# Fitting a nanobody to a strand and a helix of FAD synthase

An exposed strand beside a helix poses a mixed chemical problem. Its backbone offers hydrogen bonds that demand precise geometry, while the nearby prolines, valines and arginines put greasy surface right next to positive charge. This nanobody faced such a site on FAD synthase from the Patescibacteria group. Every structure and effect on binding described here was computed, not measured.

Target sequence: MKKRVVAFGVFDLIHPGHAAFLKRARALGDELVVVVARDARVTREKGNAPLFRERERLALVAAMRWVDKAVLGEAAGRWTLLARLKPAVVALGYDQTVATPAIVRQIAKLKNRPRIVPLPRVGPRHHASSQFKARLYDRPQTHP

Starting nanobody: EVQLVESGGGLVQAGGSLRLSCVASGINLSNEFYAWYRQPPGNERDWVATIFDDETHYADSVKGRFTVSRDNAKNTLYLQMNSLEPEDTATYYCWDFEHQIWGQGTLVTVSS

Predicted structure:
């Protein structure tokens, strides 16, 4: 009955871009559950440990206005959590690119596949008239 | 330089059809995520459709009417829009998730 949205991320050093992403993800459904990446996975995938430990990042995400529930991701090598969460929608953020192939493979195994919505970066650049932000967050091809 | 260029927009009567194209340059299209978004006048960009590999997903408002596809030989994504309604009036954008790149947009106007 509730349309559950699931989003994934590291969420280290939470900033306005994270807040905008979570707001957009929440708008795709009735409930937003955020899966926060474990420290070990981040280190393996990105080469560096996060600044904040996973329980700290979890607590910060759980405190965000648009987040209904925050949970830690699974230990390396296991991907059963997505099946248990039963999402109607999976929202992919710009900072999920490293984990995206693994997420896609797990979605393919679900009996009731969620819709997959890749969300664009929506940060302060959007507010300041988007033409200026191209070199930092926007498309590099507008005028080479 | 990676670029996406949309085309195929225009004025069409309700009930009509249009096919939008999104030509990629600077890269070959891949099995990565691509999406179509639309921005109705005075509103924010809304998600319309996703394609990755052979899998497609659609917003409820367009499901059954719109079809997204990919032609690797032409390095082009398509959005086939059938049974158009005035509420479909918007600027349509192609979106490359991996490279975080938008096209310039193509305007679709659906008259009653």
């Amino acid at each position: 009955m509730k349309k559950r949205v699931v989003a994934f991320g590291v969420f280290d050093l939470i900033h306005p871009g994270h807040a905008a992403f979570l707001k957009r993800a929440r708008a795709l459904g009735d409930e937003l559950v955020v899966v926060v990446a474990r420290d070990a996975r981040v280190t393996r995938e990105k080469g560096n440990a996060p600044l904040f430990r996973e329980r700290e990042r979890l607590a910060l995400v759980a405190a965000m206005r648009w987040v209904d529930k925050a949970v830690l991701g699974e230990a390396a090598g296991r991907w059963t959590l997505l099946a248990r969460l039963k999402p109607a929608v999976v929202a992919l953020g710009y900072d999920q690119t490293v984990a995206t192939p693994a997420i896609v493979r797990q979605i393919a195994k679900l009996k009731n596949r969620p819709r997959i919505v890749p969300l664009p970066r929506v940060g302060p650049r959007h507010h300041a008239s988007s033409q200026f932000k191209a070199r930092l967050y926007d498309r590099p091809q507008t005028h080479p | 330089e990676v670029q996406l260029v949309e085309s195929g927009g225009g004025l069409v009567q309700a009930g009509g059809s249009l096919r939008l194209s999104c030509v990629a340059s600077g890269i070959n299209l891949s099995n990565e995520f691509y999406a179509w978004y639309r921005q109705p006048p005075g509103n924010e960009r809304d998600w319309v459709a996703t394609i990755f590999d052979d899998e497609t997903h659609y917003a409820d408002s367009v499901k059954g009417r719109f079809t997204v596809s990919r032609d690797n030989a032409k390095n082009t994504l398509y959005l086939q829009m059938n049974s158009l309604e005035p509420e479909d009036t918007a600027t349509y954008y192609c979106w490359d998730f991996e490279h975080q790149i938008w096209g310039q947009g193509t305007l679709v106007t659906v008259s009653s």

Numbering runs sequentially along each chain, without an antibody scheme. In the starting model, the binder's Tyr37 and Thr50 hydrogen-bonded to the target backbone at Pro118 and Ile116, respectively. The binder's Asp60 formed salt bridges with target Lys3 and Arg115, and aromatic side chains covered much of the remaining site.

## Along the target strand

The first variant, Ala35Arg/Ala59Gln, replaced small binder residues in CDR1 and CDR2 that grazed target Pro118 and Arg115, respectively. Its predicted affinity was far lower than that of the starting design. No reliable pose emerged. The longer side chains may have lacked room, but their effects could not be separated.

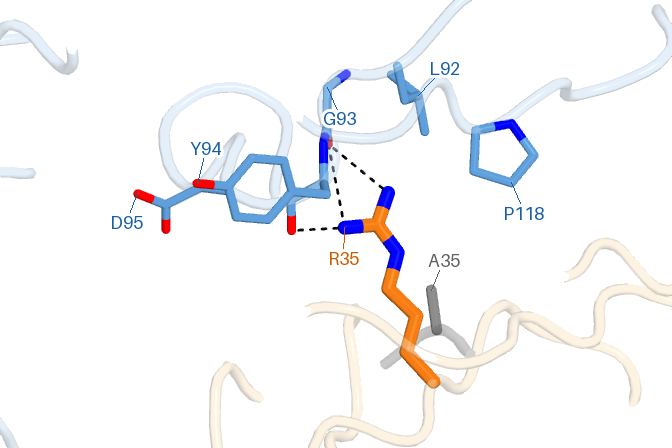
Ala35Arg near target Leu92, Tyr94 and Pro118, with the old side chain in gray, the new one in orange and target residues in blue. These views use one predicted model apiece and draw its polar contacts as dashes; the text counts only contacts that most of the models share.

His57Thr changed a CDR2 residue that lay against target Arg115 and Ile116. Set against the starting design, its modelled binding was far inferior. The binder could not be placed with confidence, perhaps because a short, branched threonine could not cover the strand as the flat histidine ring had.

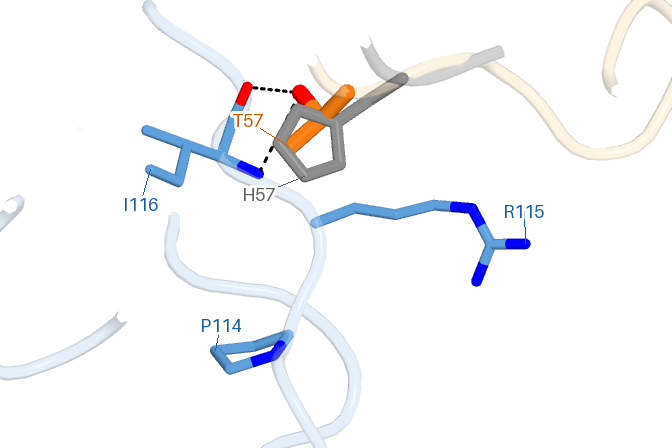
His57Thr beside target Pro114, Arg115 and Ile116.

Ala59Phe put a large ring at the CDR2 position that brushed target Arg115. Swapping it in left a weaker predicted binder, with no dependable pose. An aromatic ring can stack on arginine, but that takes space and alignment that this position may not have offered.

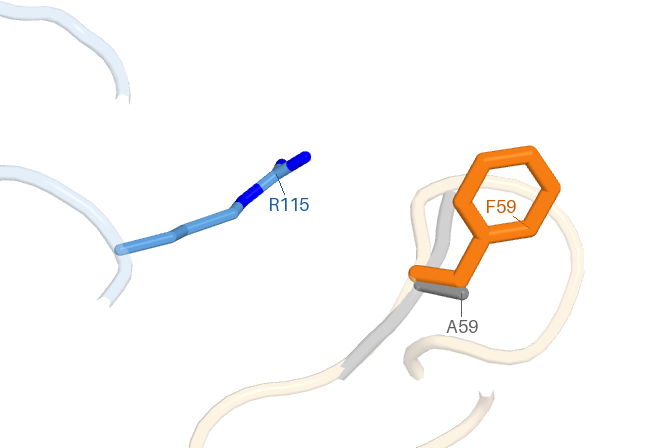
Ala59Phe beside target Arg115.

## CDR3, CDR1 and the surface between strand and helix

Phe97Gly removed a CDR3 side chain that rested on target Leu92, Gly93, Tyr94 and Pro118. With this mutation, computed affinity fell far below that of the starting design. The pose became uncertain, plausibly because glycine left that patch uncovered and made the loop more flexible.

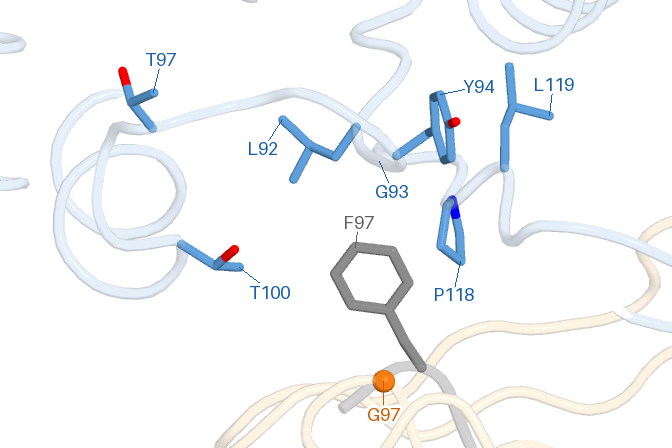
Phe97Gly among target Leu92, Gly93, Tyr94 and Pro118.

Next came Phe97Asn, which offered the same target patch a small polar amide in place of the ring. It hurt predicted binding badly, and no convincing complex formed in the model. Asparagine is less flexible than glycine, so lost reach and packing seemed the likelier common cause.

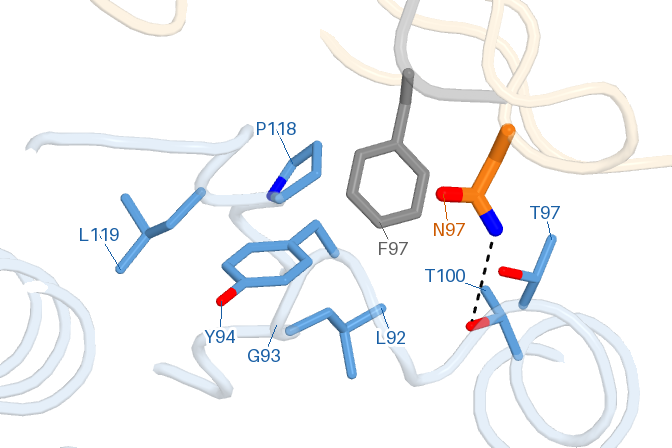
Phe97Asn among target Leu92, Gly93, Tyr94 and Pro118.

Phe33Leu/Glu98Arg altered CDR1 and CDR3 together. The binder's Phe33 had touched target Leu92, Thr100, Val104 and Ile116, while its Glu98 had no consistent partner. The variant's predicted affinity was higher than the starting design's, making it the best design so far.

Leu33 settled on target Thr100 and Pro118, Arg98 just reached target Thr97, and the binder's Phe52 gained contact with target Thr100 and Pro101. A smaller residue at 33 may have let the helix sit differently, and replacing an acid with a base may also have helped. This comparison alone could not divide the credit.

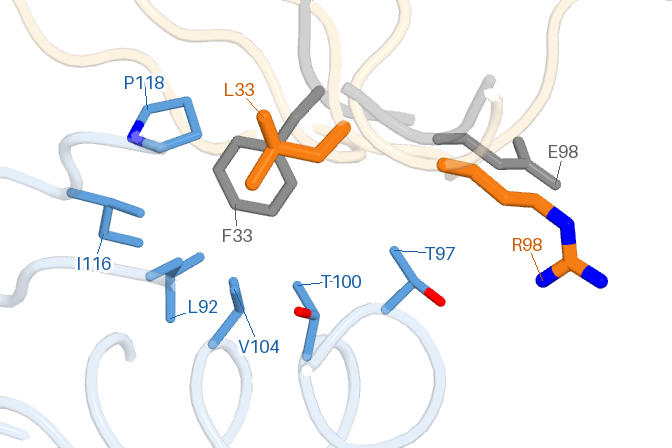
Phe33Leu/Glu98Arg with target Leu92, Thr97, Thr100, Val104, Ile116 and Pro118.

On that new background, Phe97Leu replaced a binder ring that now touched target Thr97 as well as Leu92, Gly93, Tyr94 and Pro118. Compared with the best design so far, its computed binding was much poorer, and its placement was unresolved. Hydrophobicity alone was apparently insufficient, since leucine is greasy but lacks the ring's length and flat face.

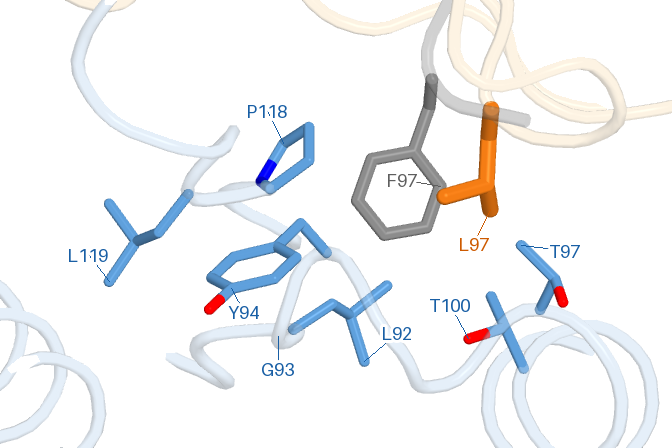
Phe97Leu among target Leu92, Gly93, Tyr94, Thr97 and Pro118.

Phe97Tyr added a hydroxyl to the ring occupying that same patch. The swap made a stronger predicted binder and was carried forward. Tyr97 hydrogen-bonded to the backbone of target Gly93 and lay against Leu92, Gly93, Thr97, Thr100 and Pro118, giving up Tyr94. The binder's Arg98 settled onto target Thr97, while its Phe52 left target Thr100. The likely benefit was a backbone hydrogen bond gained without sacrificing aromatic packing.

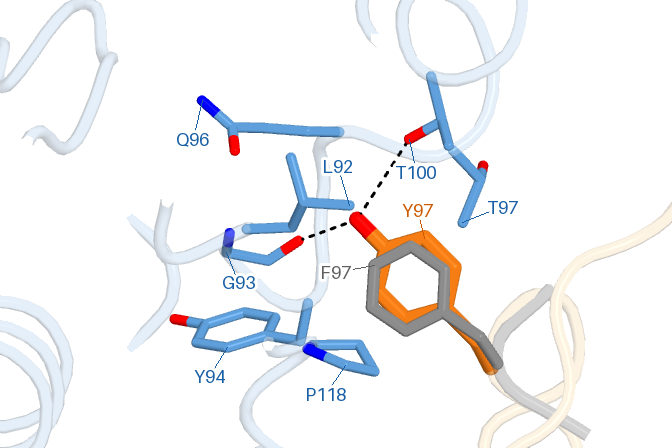
Phe97Tyr with target Leu92, Gly93, Thr97, Thr100 and Pro118.

## The helix face and its surroundings

Glu55Tyr/Trp95Val changed separate parts of the interface. In CDR2, Glu55 had touched target Val104 and Ala108 and formed a salt bridge with Arg113. In CDR3, Trp95 had spanned target Pro118, Leu119 and Pro120. Modelled affinity was far lower than for the best design so far.

Tyr55 retained only target Ala108, and Val95 only target Pro120. Elsewhere, binder Leu33 picked up target Thr100, and binder Tyr97 hydrogen-bonded to the backbone of target Leu92. Reduced coverage at either mutated position could have outweighed those gains.

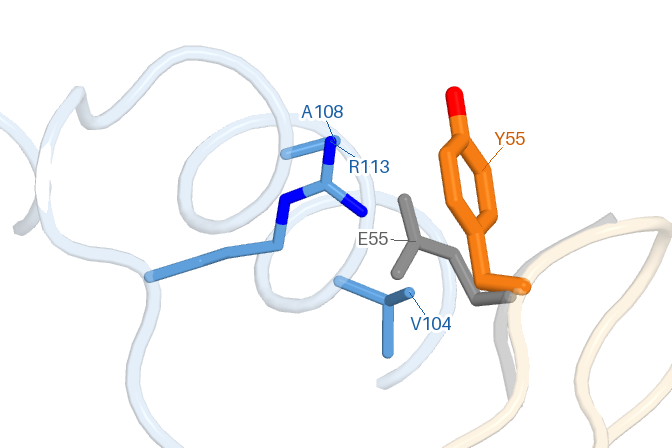
Glu55Tyr near target Val104, Ala108 and Arg113.

Leu33Gln introduced an amide at the CDR1 position that, at this stage, leaned on target Pro118. Against the best design so far, its predicted binding proved far inferior. There was no trustworthy pose to inspect, but burying a polar group without a hydrogen-bond partner would be costly.

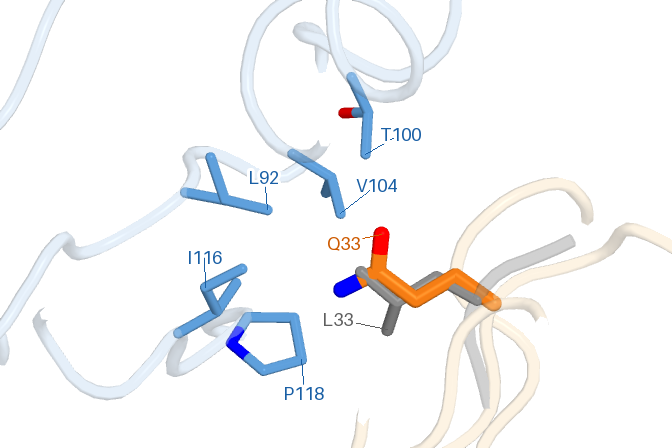
Leu33Gln laid onto the earlier design's pose, with target Leu92, Thr100, Val104, Ile116 and Pro118.

Glu55Ile exchanged the CDR2 acid, which touched target Val104 and Ala108 and paired with Arg113, for a branched hydrocarbon. Swapping it in left a much stronger predicted binder, which became the best design so far.

Ile55 itself only skimmed target Val104 and Ala108, and the salt bridge was gone. The gains appeared in CDR1, where Asn31 met target Pro101 and hydrogen-bonded to target Arg105, and Leu33 regained target Thr100. Isoleucine's own contacts did not explain the result. Possibly the glutamate had cost more to strip of water than its salt bridge repaid, or had held CDR1 away from the helix.

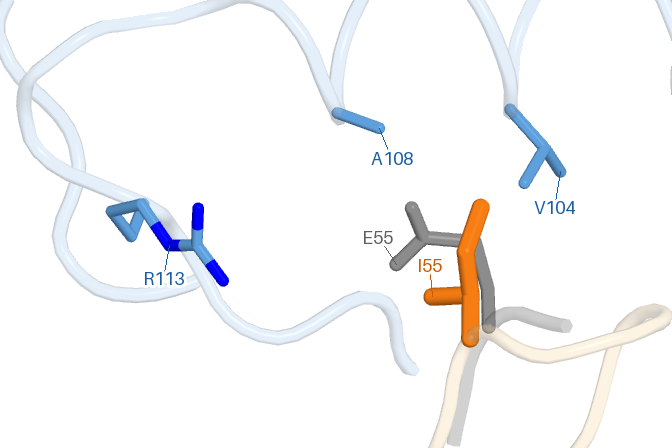
Glu55Ile near target Val104, Ala108 and Arg113.

## Hydrogen bonds and packing across the CDRs

Thr50Leu/Tyr97Trp enlarged binder residues that hydrogen-bonded to the target backbone, Thr50 at Ile116 and Tyr97 at Gly93. Both also touched target Pro118. With this pair, expected affinity dropped steeply, and the model gave no clear docking arrangement. Each mutation removed a hydroxyl and added bulk, so either could have disrupted the fit.

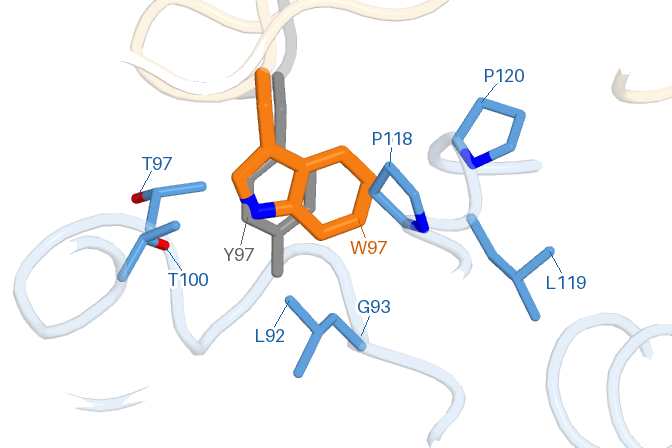
Tyr97Trp laid onto the earlier design's pose, with target Leu92, Gly93, Thr97, Thr100 and Pro118.

Then came Asn31Asp/Phe52Tyr. The binder's Asn31 had engaged target Pro101 and Arg105, and its Phe52 had covered those residues and Val104. The pair hurt predicted binding. Asp31 held no lasting contact, despite its potential attraction to arginine, and Tyr52 kept only target Val104.

Binder Leu33 and Thr50 also lost some packing. In CDR3, Tyr97 gained a hydrogen bond to target Thr100, and Gln100 switched its backbone partner from target Arg121 to Tyr94. Extra polarity may have unsettled the helix contact, though neither mutation was tested alone.

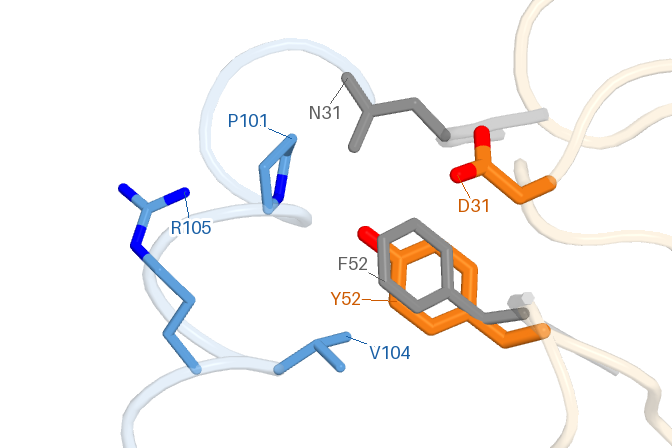
Asn31Asp/Phe52Tyr beside target Pro101, Val104 and Arg105.

Leu33Phe restored the original CDR1 ring where leucine touched target Thr100 and Pro118. This variant's computed affinity was far below that of the best design so far. Phe33 actually reached further, adding target Leu92, Val104 and Ile116, and binder Phe52 gained target Thr100. However, binder Asn31 lost target Pro101, and both Asn31 and Phe52 lost target Arg105. The ring seemed to improve its own packing at its neighbors' expense.

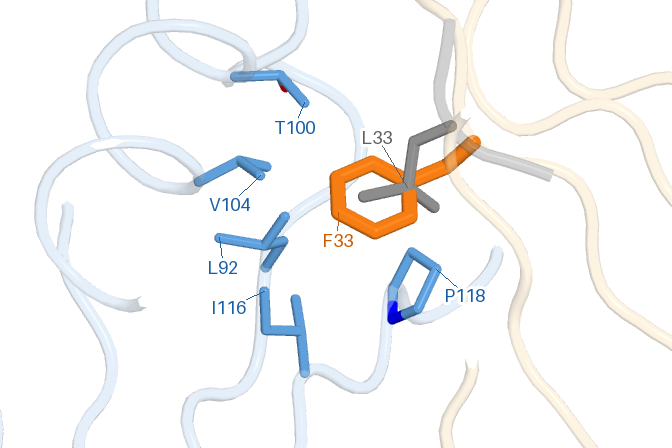
Leu33Phe among target Leu92, Thr100, Val104, Ile116 and Pro118.

## CDR3 and the target loops

Tyr97Arg put a flexible cation in place of the binder ring that lay between target Leu92, Thr97, Thr100 and Pro118 and bonded to Gly93. Set against the best design so far, its modelled binding was inferior. Arg97 kept the hydrogen bond to target Gly93 and added one to Thr100, but the ring's packing disappeared. Binder Asn31 also lost target Pro101, and binder Gln100 lost its bond to target Arg121. Length and hydrogen bonding apparently replaced only part of what tyrosine supplied.

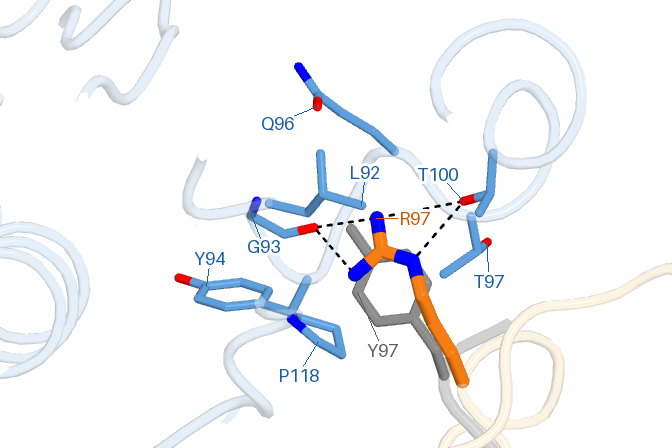
Tyr97Arg with target Leu92, Gly93, Thr97, Thr100 and Pro118.

Arg98Glu returned the original acid to the CDR3 position resting on target Thr97. The exchange left a weaker predicted binder. Glu98 made only glancing contact with that threonine, while binder Asn31 lost target Pro101 and Arg105, and binder Leu33 lost target Thr100. New interactions, including a salt bridge from binder Glu44 to target Arg24, did not compensate. Arginine may have helped maintain an orientation that kept CDR1 on the helix.

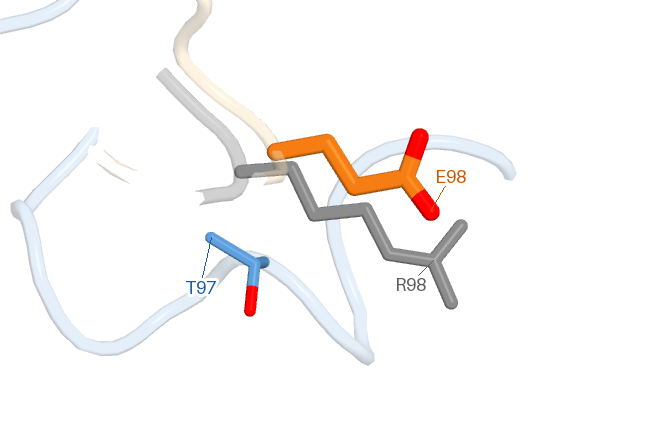
Arg98Glu beside target Thr97.

Tyr58Met/Trp95Phe changed a CDR2 residue whose backbone hydrogen-bonded to target Arg115, along with the CDR3 ring over target Pro118, Leu119 and Pro120. With these mutations, predicted affinity stayed about where it was, and the pair was not carried forward. Both positions kept their contacts, and some packing appeared elsewhere, including binder Leu33 on target Val104. A backbone bond need not depend on the side chain, and phenylalanine probably offered enough flat surface to stand in for tryptophan.

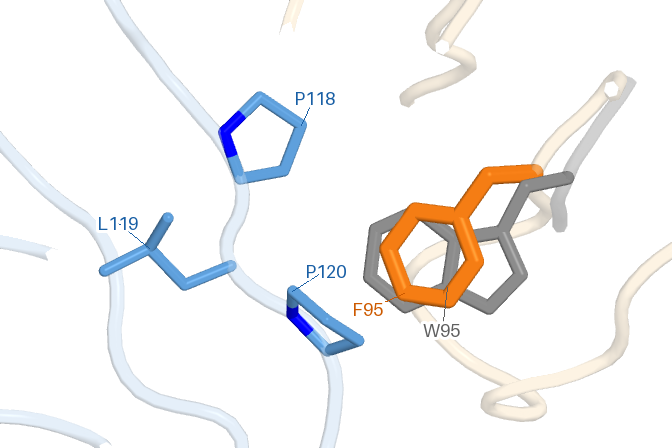
Trp95Phe against target Pro118, Leu119 and Pro120.

## What this target wants from a binder

The best design overall carried Phe33Leu/Glu55Ile/Phe97Tyr/Glu98Arg. It was predicted to bind far better than the starting nanobody, with a confidently modelled interface.

Final sequence: EVQLVESGGGLVQAGGSLRLSCVASGINLSNELYAWYRQPPGNERDWVATIFDDITHYADSVKGRFTVSRDNAKNTLYLQMNSLEPEDTATYYCWDYRHQIWGQGTLVTVSS

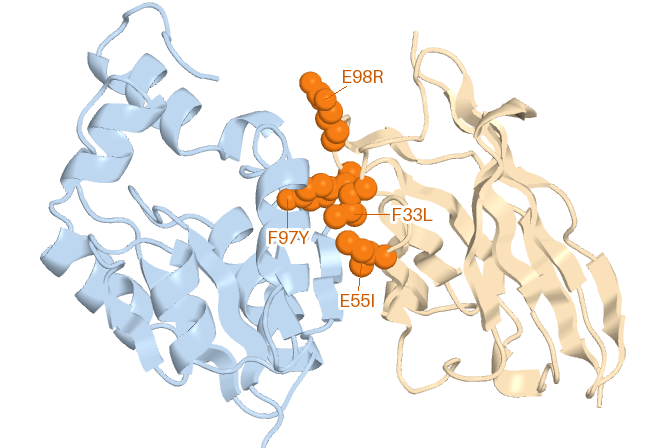
The whole final complex, with the target in pale blue, the binder in pale orange and side chains that differ from the start as orange spheres.

The predictions favored a binder that held the target's strand, helix and adjoining loop together. At binder position 97, they preferred tyrosine, which combined aromatic packing with a hydrogen bond to target Gly93. They also favored a medium-sized hydrophobe, leucine, at binder position 33, isoleucine over glutamate at 55, and arginine over glutamate at 98.

The best model also kept binder His57 on the strand, supported by Tyr37, Trp47, Asp60 and Trp102, which were never varied. Evidence for retaining the binder's Asn31, Thr50, Phe52, a small residue at 35 and an aromatic ring at 95 came from paired mutations and was less certain.

On the binder, the predictions argued against nonaromatic residues at 97, glutamine or phenylalanine at 33, threonine at 57 and a bulky ring at 59. Neither a salt bridge nor broader packing by one residue guaranteed better computed binding. The favored side chains tended to be those that also let their neighbors reach the target.